Designing a minibinder against archaeal ribosomal protein uL18

The surface we are covering is a stretch of beta sheet and its neighbouring loops on uL18, an archaeal protein of the large ribosomal subunit. Our binder, 93 residues long, lays two helices across it. All structures and outcomes here are computed, with each mutation's effect inferred from a predicted interface rather than measured.

The target: MNSRERIPPKRRREGKTDYSQRLDLLKSGKPRLVVRKTNKHFRAQLVIPSEEGDNVITQAHTKNLEEYGWKASTSNTPAAYLVGYLAGKKIKSRDITEVIPDIGLDPITKGSSLFAVIEGVRDAGISAPVSEKIIPSKDRIRGEHIASYAESKEKEFNSYEIDPSKLPDHFEEIKNNINQDFGE

The starting binder: GELEELEEMEEEVMEKVFELEPFFSDGESTAAEQKIYQAQNKMQDEIQKYKLALKEKDPEKRAKGAEEAYKKAIEYYKEALKYMEEYKEKLAQ

This is the structural model for those sequences.
Amino acid sequence: MNSRERIPPKRRREGKTDYSQRLDLLKSGKPRLVVRKTNKHFRAQLVIPSEEGDNVITQAHTKNLEEYGWKASTSNTPAAYLVGYLAGKKIKSRDITEVIPDIGLDPITKGSSLFAVIEGVRDAGISAPVSEKIIPSKDRIRGEHIASYAESKEKEFNSYEIDPSKLPDHFEEIKNNINQDFGE
Amino acid sequence: GELEELEEMEEEVMEKVFELEPFFSDGESTAAEQKIYQAQNKMQDEIQKYKLALKEKDPEKRAKGAEEAYKKAIEYYKEALKYMEEYKEKLAQ
Repeated sequence: MNSRERIPPKRRREGKTDYSQRLDLLKSGKPRLVVRKTNKHFRAQLVIPSEEGDNVITQAHTKNLEEYGWKASTSNTPAAYLVGYLAGKKIKSRDITEVIPDIGLDPITKGSSLFAVIEGVRDAGISAPVSEKIIPSKDRIRGEHIASYAESKEKEFNSYEIDPSKLPDHFEEIKNNINQDFGE
Repeated sequence: GELEELEEMEEEVMEKVFELEPFFSDGESTAAEQKIYQAQNKMQDEIQKYKLALKEKDPEKRAKGAEEAYKKAIEYYKEALKYMEEYKEKLAQ
């Protein structure tokens, strides 16, 4: 898949962007960004409503981060952000610039990793309204809190294939790999 | 317990859907693919309702709400598995 689907002077991109599908998305109003988590993973989905439920247009899953070389937990805040960043790049490649976040029925909790997913989508260039007060700090998103803890409690990081104290560097590496996949 | 079972089912479905996604249509999705996503999403919504029901302070309402959400979550789990199996059969053709 091309990284951007291209928004070029050419009116059509060899049929890669289905004009009918893009038009349907615009007619349905603003798509929803459905953010969900399990004990091991985060998932972000771009959906539009239909009579029989939501139609999923594209998505990203923290397991996708393995394709970019992610070697840390798939359930931590850095992973949440990165899956959002990847989802945002995919959404942008479909020429969609604005979404409505949907975390379902979970209570709104300040600093929740669910909002790290949304911040990742926003950093990829997508408008997704959310209060800045509930977004985790940049240091938590980069994994600085995890790296600091690792210097005193290494045995608790069995799921990490990297030195956890280097997590912020690893985070930036994977973010850059995502950028490269999308031609940035 | 029930919550742990639901969480394991949620994990299982999410991983299985991920394994199928490379075979999904690029661009326009098919009805078969959308049925899978819809069943998965409905199952997750019922699991969220189950978790919220556990916070109900009235023991009778808590038990009733949790039971209703649990049953629906299991139904959607079975639907998700069924639709994924049907999709695999179509791929084999």

Mutations always refer to the binder, and each candidate is built on, and compared with, the best design so far.

We begin with E7K, Q34E and Y37R, and predicted binding is sharply reduced. Originally, E7 hydrogen-bonds to target N39, Q34 to the backbone of target V56, and Y37 rests against target V56 and Q59. The candidate cannot be placed reliably, so its contacts offer no explanation.

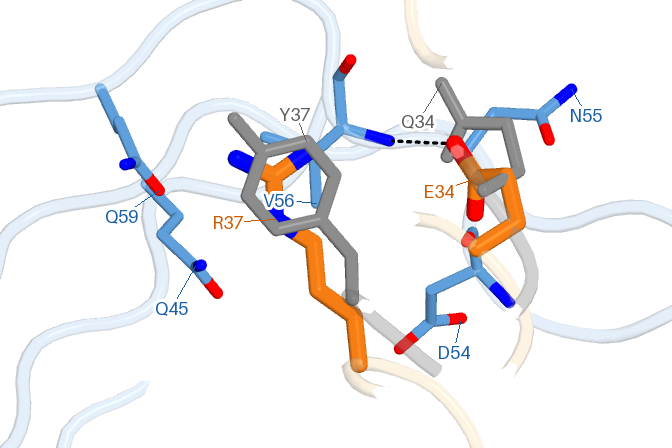
Y37R and Q34E near target N55, V56 and Q59, with old side chains gray, new ones orange and target residues blue. Each close-up shows one of several predicted models, with close polar atoms joined by dashes; a bond that most other predictions lack is treated as absent in the text.

With Q34L and Q44E, predicted binding is reduced. Leucine cannot make Q34's side-chain hydrogen bond, and Q44 had contacted target R36 and R43. Again the pose is too uncertain to interpret.

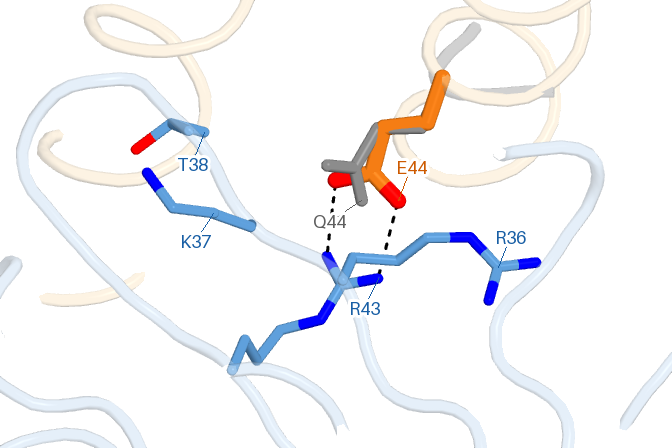
Q44E beside target R36 and R43.

Next come E21Q and Q38R, which greatly improve predicted binding. Binder position 21 keeps its bond to target Q59. On the second helix, arginine retains the contacts with target G53 and the D54 backbone while also reaching E52 and N55. A long, positive side chain plausibly suits this acidic loop, though it is not tested alone. We keep both mutations.

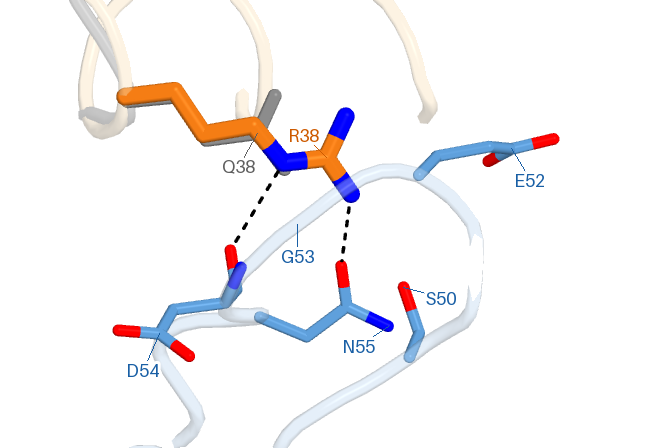
Q38R beside target E52, G53, D54 and N55.

F18E, on the first helix, reduces predicted binding substantially. The phenylalanine lay against target H61, K63 and N64. Glutamate bonds to Q59 and N64 but leaves K63, and binder Q21 loses Q59. New hydrogen bonds apparently cannot replace the ring's packing.

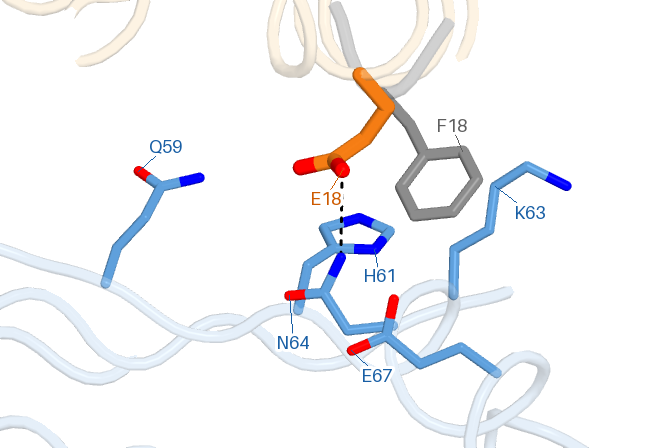
F18E among target Q59, H61, K63 and N64.

For Q21N with Y37W, predicted binding is essentially unchanged. The shorter asparagine loses target Q59, while tryptophan still covers V56. The binder shifts, and new contacts from its P22 and F24 may compensate.

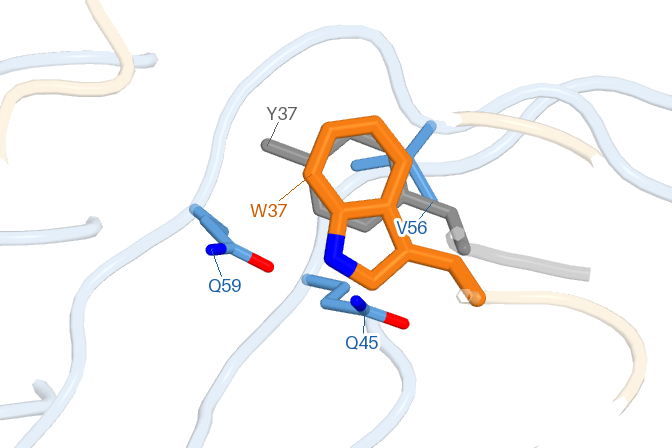
Y37W beside target V56 and Q59.

Combining Q21S, Q34L and N41A leaves predicted binding much reduced. Binder positions 21, 34 and 41 give up their hydrogen bonds to target Q59, V56, R43 and Q45. The pose moves, and binder R38 loses much of its hold on the acidic loop.

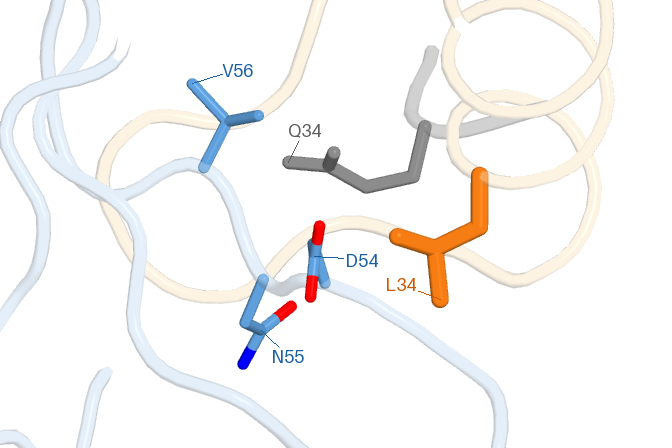
Q34L near target D54, N55 and V56.

E11N and Q34S also bring a large reduction in predicted binding. Asparagine still bonds to target T38 and N39 but loses the K40 backbone, and serine bonds to N55 instead of the V56 backbone. Both may be too short for the original arrangement.

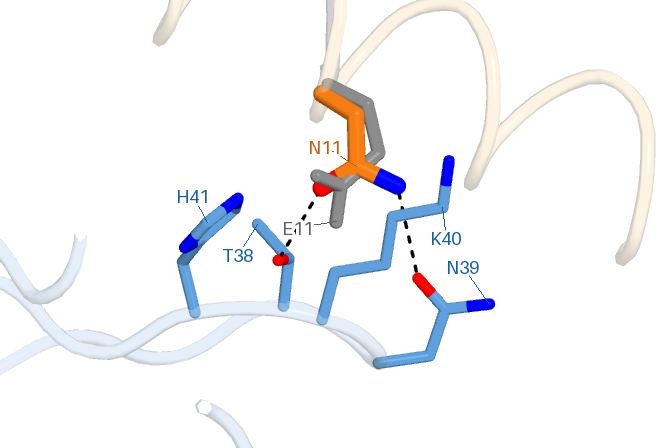
E11N beside target T38, N39 and K40.

Now take S29Y, in the binder's connecting loop: predicted binding is improved. Serine only grazed target V56, whereas tyrosine packs against it, probably burying more of that hydrophobic side chain. We carry it forward.

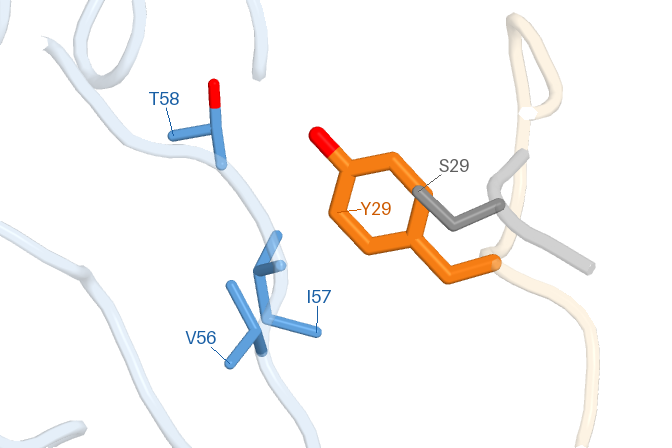
S29Y near target V56, I57 and T58.

M14F with D45L leaves predicted binding about level. Phenylalanine touches target T38, R43 and H61, just as methionine did. Leucine exchanges a salt bridge with target R36 for packing on L105. Neither is kept from this candidate.

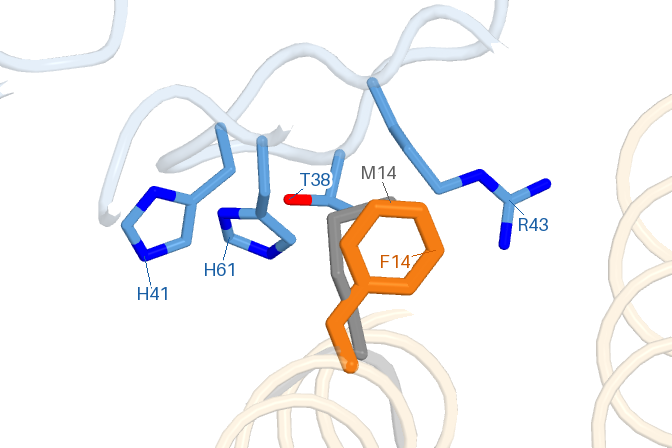
M14F among target T38, H41, R43 and H61.

When we try E15I, F18M and R38L, predicted binding is strongly reduced. Binder position 15 is peripheral either way, and methionine keeps target H61 and K63 but loses N64. Leucine forfeits arginine's hydrogen bonds and its salt bridge to target E52, probably the heaviest loss.

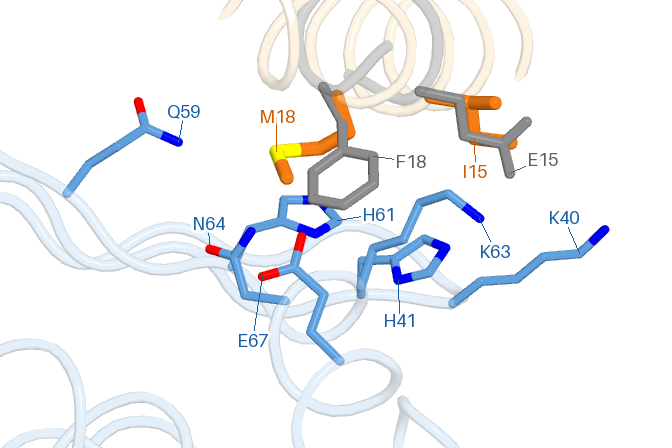
F18M and E15I near target K40, H41, H61 and K63.

Q21E, D45L and L52V together improve predicted binding. The restored glutamate bonds to target H61 as well as Q59, leucine again trades the R36 salt bridge for L105, and valine brushes L105. Since D45L earlier came with no net gain, the credit stays with the set, and we keep all three.

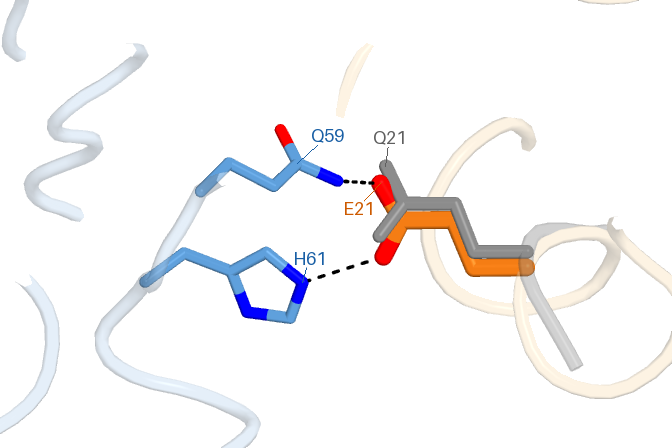
Q21E beside target Q59 and H61.

After E11Y and Y29P, predicted binding is severely reduced. Proline still touches target V56, but tyrosine loses glutamate's bonds to the target's T38–K40 loop. The binder shifts, and its E10 and M14 leave T38, suggesting that E11 anchors this helix.

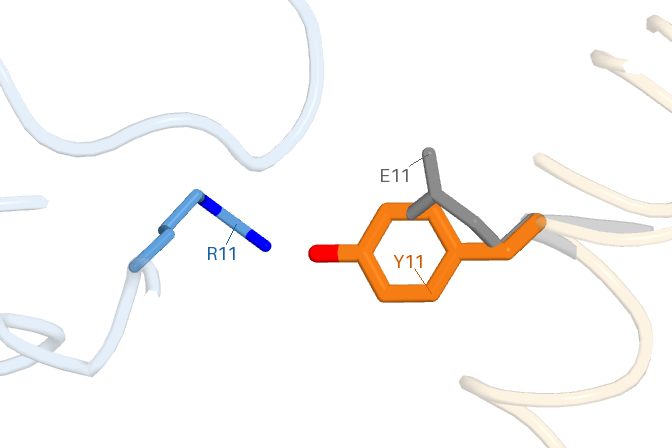
E11Y and target R11, with the old binder laid onto the new pose.

E7L makes no real difference to predicted binding. Both side chains merely skim target N39, so little seems to be at stake.

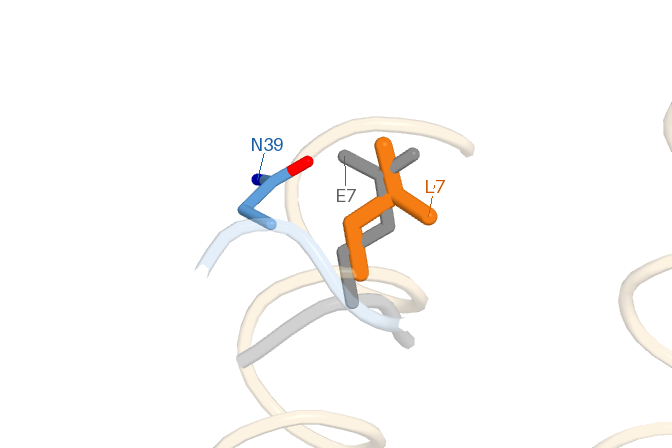
E7L near target N39.

The pair Q34T and K49I reduces predicted binding. Isoleucine packs on target L105 as lysine did, but threonine loses the bond to the V56 backbone, making it the likelier cause.

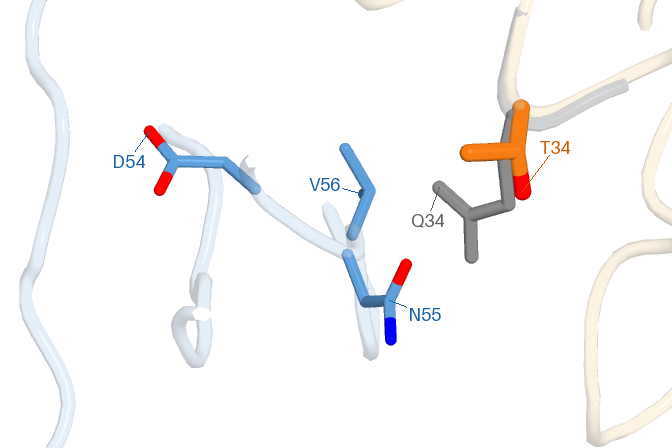
Q34T near target D54, N55 and V56.

Predicted binding holds steady with E28Q. The loop glutamate rested on the target's Q21, and glutamine only lightly touches that residue and D18.

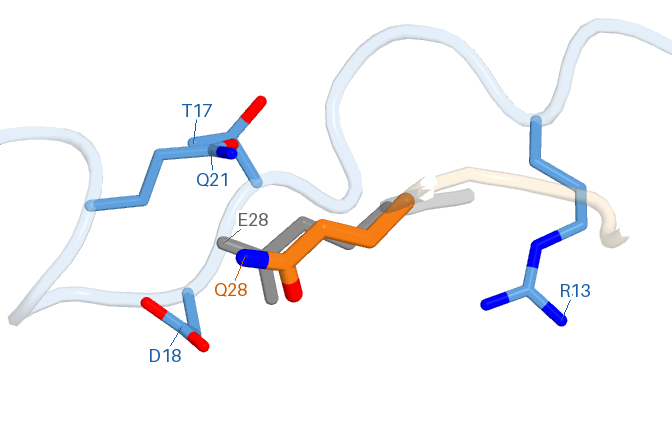
E28Q near target D18 and Q21.

G27Y with E28S likewise leaves predicted binding unchanged. Where glycine grazed target R94, tyrosine contacts K16, T17, D18 and R94, while serine bonds to target D18 and Q21. The contacts do not explain why this brings no gain.

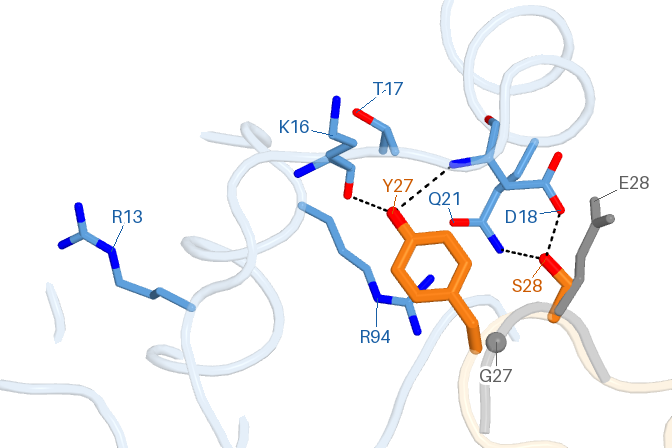
G27Y and E28S among target K16, T17, D18, Q21 and R94.

With E15K and Q44E, predicted binding is reduced. Lysine loses faint contacts with target K40 and H41, and may be repelled there. Glutamate turns a hydrogen bond to target R43 into a salt bridge but stops packing on R36, so pairing opposite charges guarantees nothing.

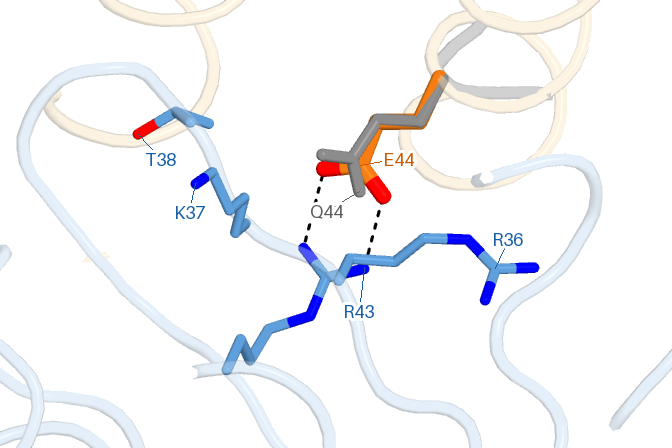
Q44E beside target R36 and R43.

N41H leaves predicted binding much as it was. Histidine keeps the bond to target Q45 and drops the one to R43, while binder R38 regains its salt bridge with target E52, perhaps offsetting the loss.

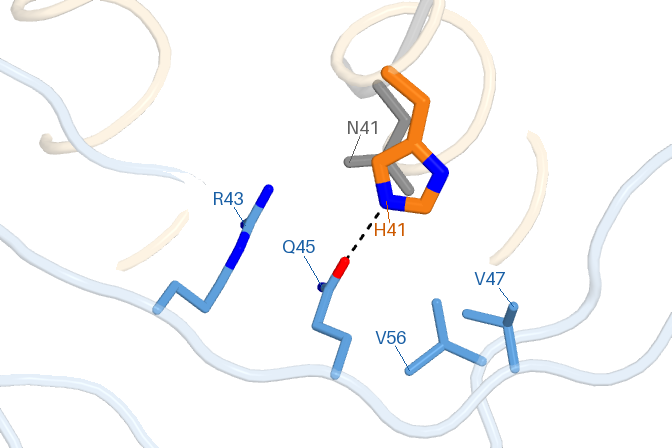
N41H beside target R43 and Q45.

The best design overall is the candidate that added Q21E, D45L and L52V. It differs from the start by S29Y, Q38R, D45L and L52V, with position 21 back at glutamate. Its interface is confidently modelled, and predicted binding is greatly improved over the start.

Its sequence: GELEELEEMEEEVMEKVFELEPFFSDGEYTAAEQKIYRAQNKMQLEIQKYKVALKEKDPEKRAKGAEEAYKKAIEYYKEALKYMEEYKEKLAQ

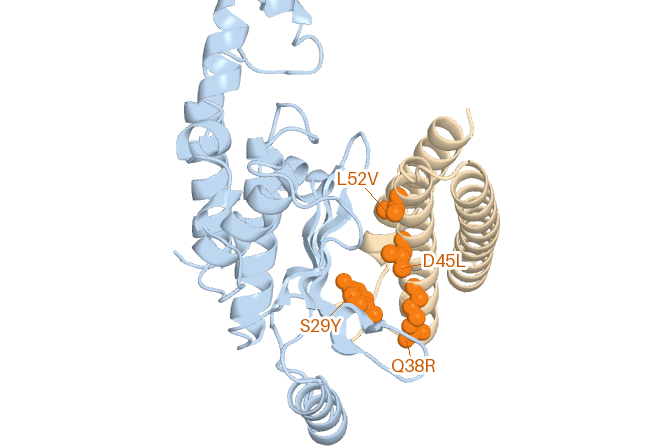
The final complex, with the target pale blue, the binder pale orange and side chains that differ from the start as orange spheres.

So what does this target want? On the binder's first helix, the predictions favor glutamate at 11 for the target's T38–K40 loop, a bulky hydrophobic residue at 14, phenylalanine at 18 against target H61 and K63, and glutamate or glutamine at 21 for target Q59. In the binder's loop, they favor tyrosine at 29 over target V56.

On the second helix, they favor glutamine at 34 for the target's V56 backbone, an aromatic ring at 37, and arginine at 38 for the acidic loop. Binder Q40, N41 and Q44 offer neutral hydrogen-bonding groups to target R43 and Q45, while binder L45, Q48 and K49 gather around target L105.

The predictions argue against glutamate at binder position 18. They also disfavor replacing binder E11, Q34 or R38, or making position 44 acidic, although those mutations always came with others. Changes tried at binder positions 27 and 28, and leucine at 7, bring no predicted benefit.